# Editing a minibinder against a Labrenzia monooxygenase

The target is the antibiotic biosynthesis monooxygenase from Labrenzia sp. OB1.

Target sequence: MPSSLFIFAEIKPKPEHFKDAQKAIIGILDQTRAESGCRSFKLFEAPDQDTLYLFEEWQDQDALDQHHAQPYTSAVFKAYEGWLAQPPHILPLHGVK

Starting binder sequence: SDFGLMLAYRLFLASGTRGSVVSAVRLYAEERGITDEAEIERILDRLYEIFKKYSRTKSQAEVIEIAKRLFE

Predicted starting complex, target first:
């Protein structure tokens, strides 16, 4: 199998918007996982419910770029403008051989 | 707010591609009342060039301040 592109994202919503931010990602899980280049897309929350984490696996960079261009992804970015003080931190990763 | 611009830069740092920043740049442009597609494309090209030029030598805060001048 070709090496995947992995993404680890850290999302820190304002406390009053944690559930909003979580629901927005839940609302795109099915569509995102249906993208042909999506190998994995998993949402986690910190135990104290102050942070969300995404762990994503994409076929390649083009697959990730296509995901970021989707209308439903753009809608999340737009909603997050009101719910986060800063955008998500996004860490690209490659598998270690 | 600087959210869209900051998001665009974080996507650029993660991916390095013009395509990766399109949605975030559009968000920032539209927030500032810019809806003309040709103008958004020009801004996208200018921001992508700024990100490429300065990402290895300037802090995120410095890059964001340089980029914001496109909208002054």
């Amino acid at each position: 199998m070709p090496s995947s592109l992995f993404i680890f994202a850290e999302i820190k919503p304002k406390p009053e918007h944690f559930k909003d931010a979580q629901k927005a990602i839940i609302g795109i899980l099915d569509q995102t996982r249906a993208e042909s280049g999506c190998r994995s897309f998993k949402l986690f929350e910190a135990p104290d419910q102050d942070t969300l984490y995404l762990f994503e696996e994409w076929q390649d960079q083009d697959a990730l770029d296509q995901h970021h261009a989707q209308p439903y992804t753009s809608a999340v970015f737009k909603a997050y403008e009101g719910w986060l003080a800063q955008p998500p931190h996004i860490l690209p990763l490659h598998g270690v051989k | 707010s600087d959210f869209g611009l900051m998001l665009a830069y974080r996507l650029f740092l993660a991916s390095g591609t013009r395509g990766s920043v399109v949605s975030a740049v559009r968000l920032y442009a539209e927030e500032r009342g810019i809806t003309d597609e040709a103008e958004i494309e020009r801004i996208l090209d200018r921001l992508y060039e700024i990100f490429k030029k300065y990402s290895r030598t300037k802090s995120q805060a410095e890059v964001i301040e340089i980029a914001k001048r496109l909208f002054e």

Every structure and binding effect described here comes from computational prediction, and none has been measured.

## Variant 1

Do the binder edits I40->V and I66->L reduce its affinity for the target?

Yes, predicted affinity falls. These positions lie in the binder's third and fourth helices, and neither holds a steady contact with the target before or after. The contacts do not explain the loss, though altered packing within the binder might. The starting design remains the best so far.

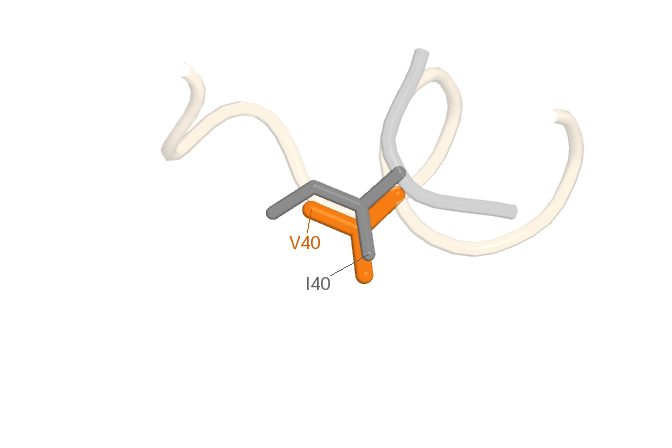
I40->V, with no target residue close enough to draw; close-ups show the old side chain in gray, the new in orange and target residues in blue. Here and below, any dashes link polar atoms that lie close in one sampled model; the text follows the consensus of the predictions, so the two can differ.

## Variant 2

If I introduce R10->E, does binding go down?

Yes, it is predicted to drop sharply. From the binder's first helix, R10 reaches a target loop, hydrogen bonding to Q86 and the backbone of P87 and P88 while packing against P87. Glutamate instead hydrogen bonds to the target's H89 and rests on I90. Arginine can donate hydrogen bonds to backbone carbonyls and glutamate cannot, which probably makes this a poor exchange.

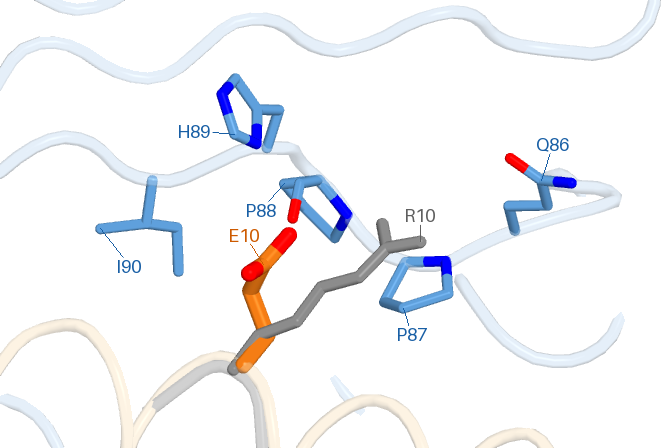
R10->E with target residues Q86, P87, P88, H89 and I90.

## Variant 3

Weaker or stronger: the binder with R10->A and S15->N?

Much weaker, by prediction, and the complex has no reliable model. Alanine cannot reproduce R10's hydrogen bonds to the target loop. S15, further along the first helix, hydrogen bonds to the target's Q61 before the edit. Losing arginine is a plausible cause given variant 2, but asparagine may contribute too.

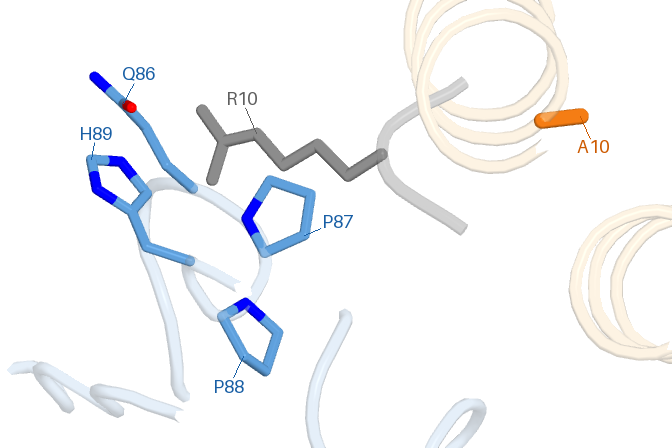
R10->A, laid onto the earlier design's pose, with target residues Q86, P87, P88 and H89.

## Variant 4

Up, down or flat: binding after S20->I?

Far down, in the prediction. S20, in the binder's second helix, only grazes the target's D65 and H68. With isoleucine there, the binder cannot be placed with confidence. A bulky, branched side chain may not fit so close to the target helix.

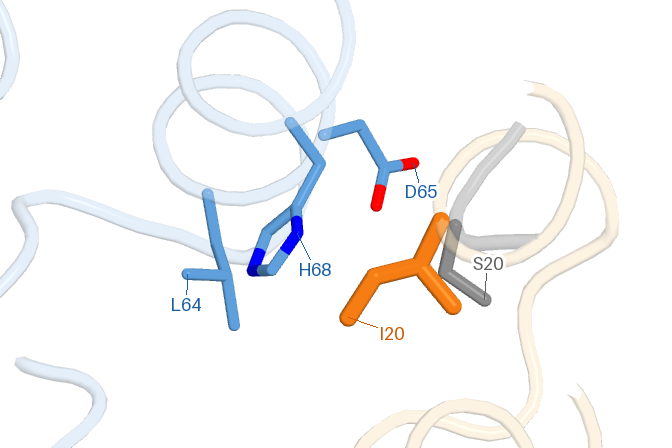
S20->I with target residues L64, D65 and H68.

## Variant 5

How would binding shift if the binder took on L11->I and S23->I?

It would likely weaken greatly. L11, in the first helix, lies against the target's H68, F77 and I90. S23, in the second, hydrogen bonds to S74 and the H68 backbone and touches F77. The variant has no dependable binding position. Both edits add a branch next to the binder's backbone, and either could crowd the interface.

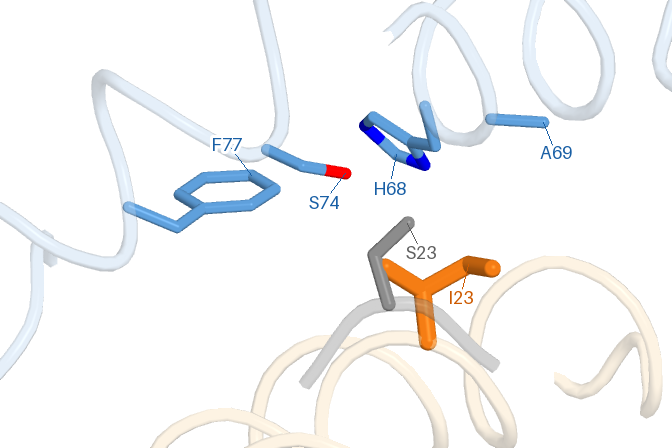
S23->I with target residues H68, A69, S74 and F77.

## Variant 6

Does L27->I reduce the binder's affinity?

Yes, computed affinity declines. Isoleucine in the second helix still meets the target's F77 and K78, as leucine does. Elsewhere, however, binder S15 loses its hydrogen bond to target Q61, and binder S23 loses contact with F77. Moving the branch seems to shift how the binder sits.

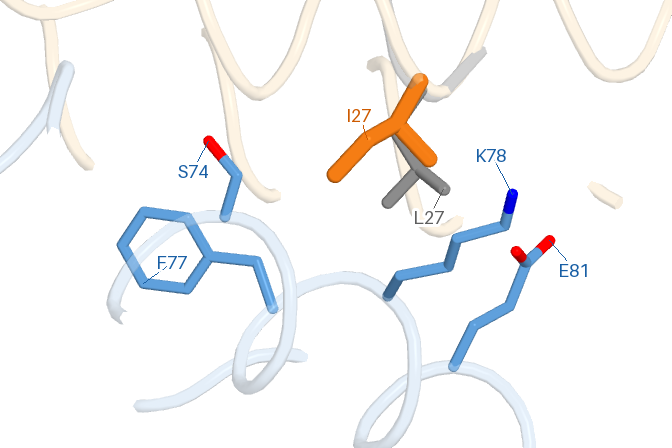
L27->I with target residues S74, F77, K78 and E81.

## Variant 7

If I introduce F3->V and G19->R, does binding go down?

Yes, predicted binding falls steeply, and the binder's placement becomes uncertain. F3, early in the first helix, nestles among the target's Y80, E81, Q86 and P87, a space valine would probably underfill. G19, in the second helix, just brushes the target's D65. Arginine could in principle pair with that acid, but needs far more room. Either edit could be responsible.

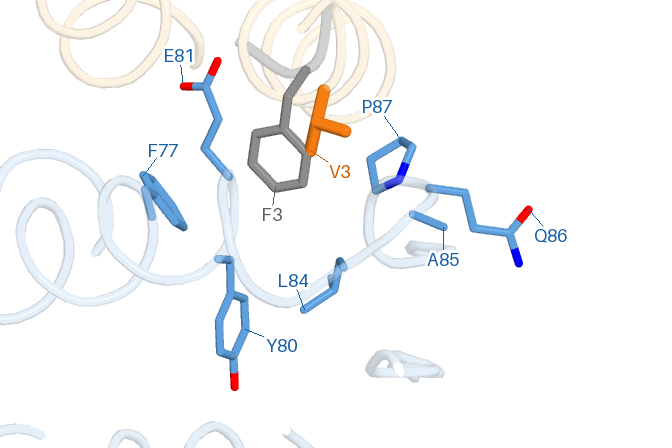
F3->V with target residues F77, Y80, E81, L84, Q86 and P87.

## Variant 8

Weaker or stronger: the binder with G19->H?

It is predicted to be much weaker. This edit alone leaves no trustworthy arrangement of the two proteins, although glycine has only marginal contact with the target's D65. Glycine's lack of a side chain may be what lets the second helix approach closely.

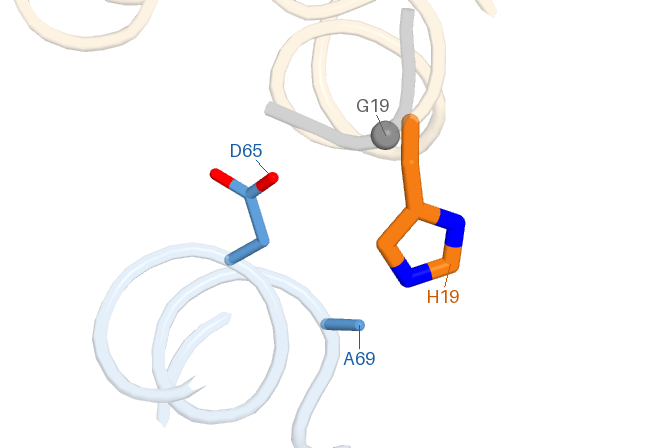
G19->H with target residues D65 and A69.

## Variant 9

Up, down or flat: binding after S15->Q and T17->H?

Down, according to the model. Glutamine keeps the hydrogen bond to the target's Q61. Histidine, in the loop after the first helix, keeps threonine's packing on Q61 and hydrogen bond to D65. But binder L11 and S23 both lose contact with target F77, and S23 loses its bond to S74. The larger pair may hold their partners at the cost of displacing the binder.

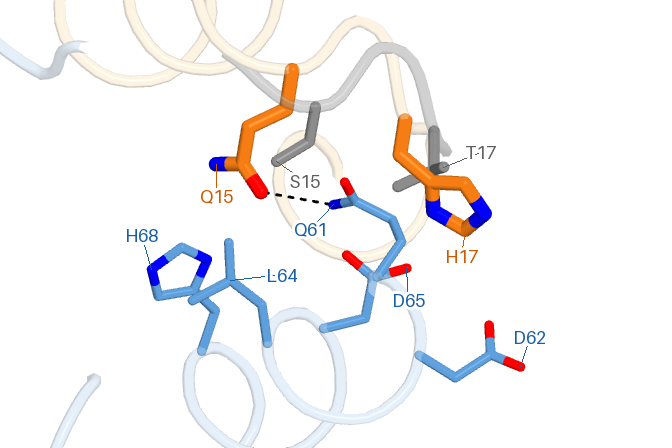
S15->Q and T17->H with target residues Q61, L64, D65 and H68.

## Variant 10

How would binding shift with S1->A and L27->K?

It would probably weaken severely, and no convincing complex emerges. Alanine removes the hydroxyl of S1, the binder's terminal residue, which hydrogen bonds to the target's E81. Lysine puts a positive charge where L27 packs against the target's F77 and the positively charged K78. Both could hurt, and their effects cannot be separated.

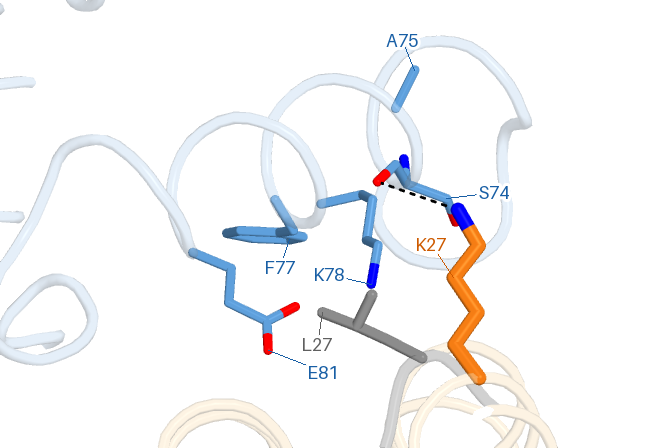
L27->K with target residues S74, F77, K78 and E81.

## Variant 11

Do F3->D and L7->A reduce the binder's affinity?

Yes, predicted affinity falls a long way, with no reliable docking position. Aspartate replaces the F3 ring with a negative charge near the target's E81. Alanine shortens L7, which bridges the target's F77 and P87. Together they strip hydrophobic surface from the first helix, a likely reason for the loss.

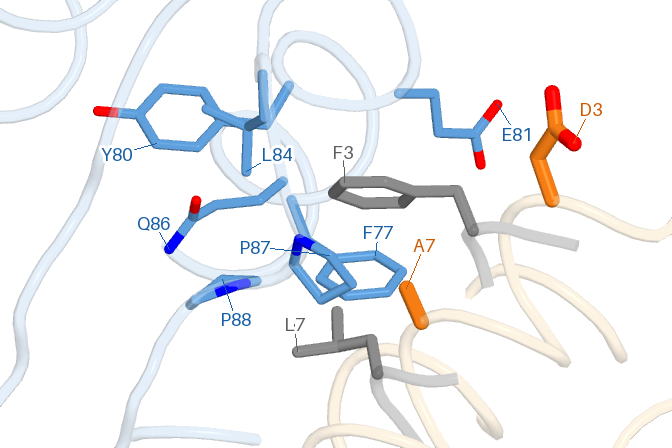
F3->D and L7->A with target residues F77, Y80, E81, Q86 and P87.

## Variant 12

If I introduce M6->Y and L11->T, does binding go down?

Yes, a large drop is predicted, and the binding geometry is unresolved. In the first helix, flexible M6 lies along the target's Q86 and P87, where a rigid ring may fit badly. Threonine is shorter and more polar than L11 and may not reach the target's H68, F77 and I90. Neither edit is tested alone.

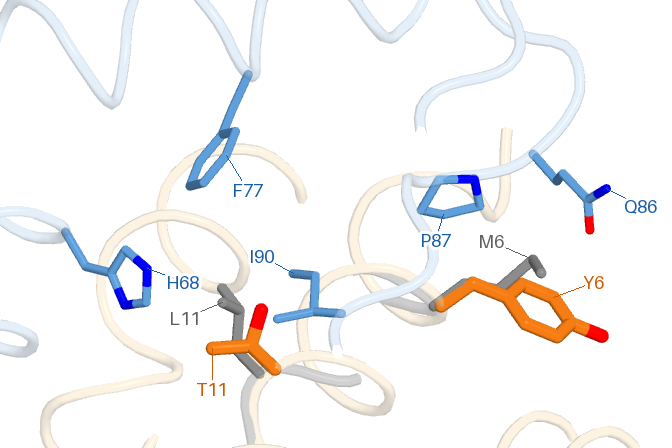
L11->T and M6->Y with target residues H68, F77, Q86, P87 and I90.

## Variant 13

Weaker or stronger: the binder with A14->N?

Far weaker in the model, which no longer settles on a credible complex. A14, late in the first helix, sits against I90 and P92 on a target strand. That nonpolar surface suits a methyl group and probably offers asparagine neither room nor hydrogen bond partners.

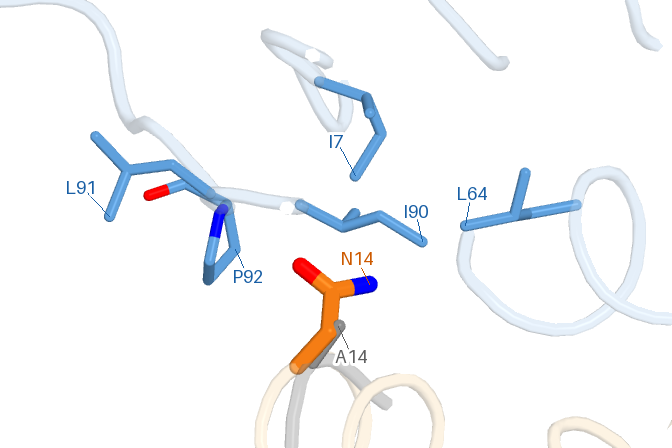
A14->N with target residues I7, L64, I90 and P92.

## Variant 14

Up, down or flat: binding after S15->L and S23->A?

Up, in the prediction. Position 15 trades its hydrogen bond to the target's Q61 for packing against L64 and P92. Position 23 gives up its hydrogen bonds and F77 contact and rests on the target's H68. Binder L11 also loses F77, and binder T17 its bond to D65.

New hydrophobic packing plausibly outweighs these losses, though neither edit can claim the gain alone. Both carry forward in the best design so far.

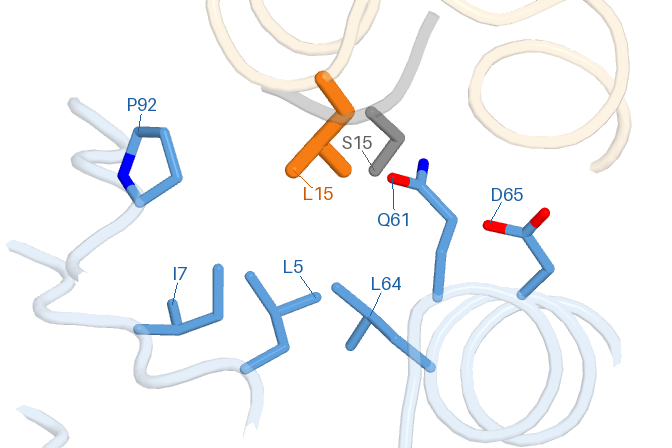
S15->L with target residues L5, I7, Q61, L64 and P92.

## Variant 15

How would binding shift if this binder took on F3->L?

It would likely become much weaker than in variant 14, and its position on the target is left in doubt. Leucine is still hydrophobic, but lacks the broad, flat ring that meets the target's Y80, E81, Q86 and P87. This single edit suggests that the site depends on shape as well as hydrophobicity.

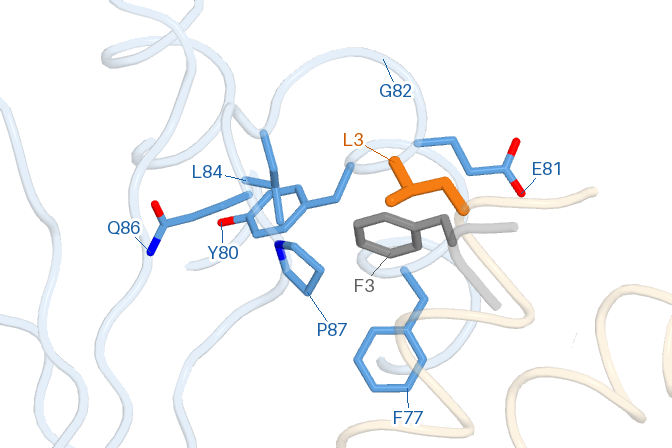
F3->L with target residues Y80, E81, L84, Q86 and P87.

## Variant 16

Do M6->R and V21->I reduce the binder's affinity?

No, they raise predicted affinity over variant 14. Arginine keeps methionine's packing against the target's P87, gives up Q86 and hydrogen bonds to the A85 backbone. Binder F3 also gains contact with target L84. Position 21, in the second helix, has no steady target contact with either side chain.

A long hydrogen bond donor seems to suit this loop, although I21 could help indirectly. Both edits join the best design so far.

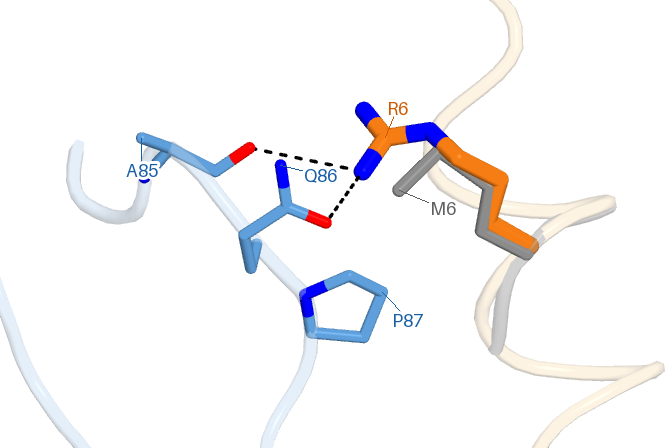
M6->R with target residues A85, Q86 and P87.

## Variant 17

If I introduce L7->I and G19->L, does binding go down?

Yes, predicted binding falls far below variant 16, with no secure placement. Isoleucine reshapes the side chain between the target's F77 and P87, while leucine adds bulk beside its D65. Crowding at binder position 19 would agree with variants 7 and 8, but the effect of L7->I stays unknown.

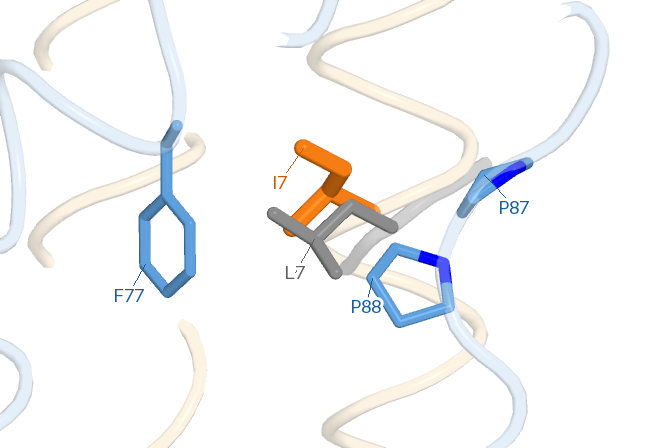
L7->I with target residues F77, P87 and P88.

## Variant 18

Weaker or stronger: the binder with F3->Y and L11->R?

Much weaker, by prediction, and the modelled complex is unreliable. Tyrosine adds a hydroxyl to a ring already surrounded by the target's Y80, E81, L84, Q86 and P87. Arginine brings a charge where L11 packs against the target's nonpolar I90. Either might be hard to bury.

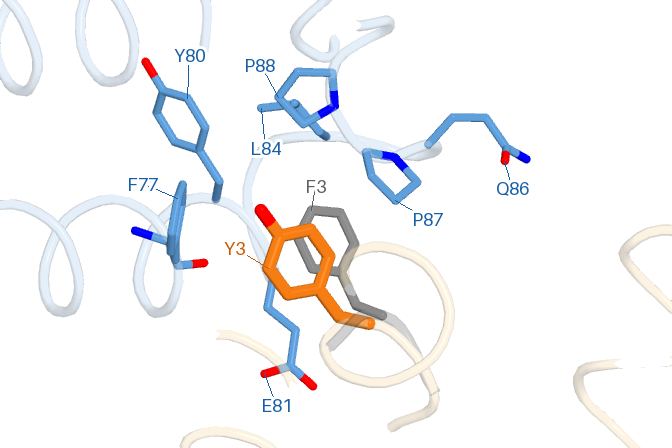
F3->Y, laid onto the earlier design's pose, with target residues Y80, E81, L84, Q86 and P87.

## Variant 19

Up, down or flat: binding after G4->L?

Up from variant 16, in the prediction. G4, in the first helix, has no steady target contact, whereas leucine reaches the target's F77. Binder L27 also gains contact with target S74. Leucine probably fills unused space beside the aromatic ring, and it favors a helix more than glycine does. The edit is kept.

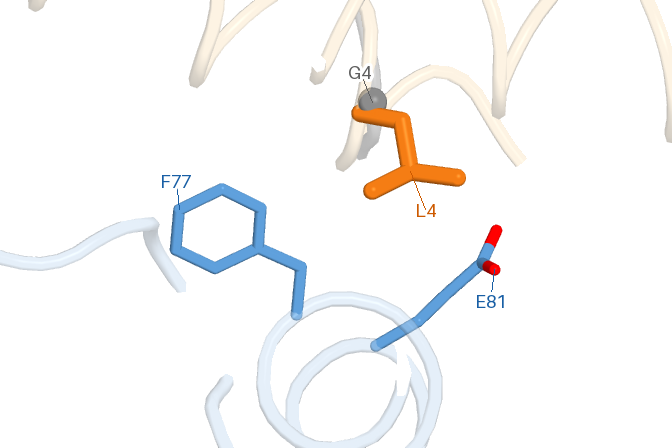
G4->L with target residues F77 and E81.

## What this target wants from a binder

Variant 19 is the best design overall, carrying G4->L, M6->R, S15->L, V21->I and S23->A. Its interface is modelled with confidence, and its predicted binding is far better than the starting design's.

Final binder sequence: SDFLLRLAYRLFLALGTRGSIVAAVRLYAEERGITDEAEIERILDRLYEIFKKYSRTKSQAEVIEIAKRLFE

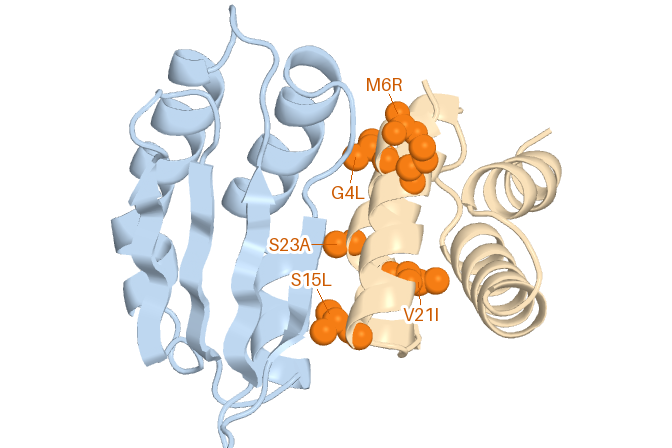
The final complex, with the target in pale blue, the binder in pale orange and side chains that differ from the start as orange spheres.

The predictions favor a hydrophobic face along the binder's first helix. F3 fits among the target's Y80, E81, L84, Q86 and P87. Binder L4 and L7 cover target F77, helped by L27 from the second helix. Binder L11, A14 and L15 continue the strip across the target's H68, I90, P92 and L64.

At the target's A85 to P88 loop, they favor long side chains that donate hydrogen bonds to the backbone, as binder R10 and R6 do. Near the target's D65 and H68, they favor small residues: binder G19, S20 and A23. The support for R6, L15 and A23 comes only from paired edits.

They disfavor an acid at binder position 10, a larger polar group at 14 and bulk at 19 or 20. Even the conservative edits F3->L and L27->I lower predicted binding, so matching a side chain's general chemistry is no substitute for matching its shape.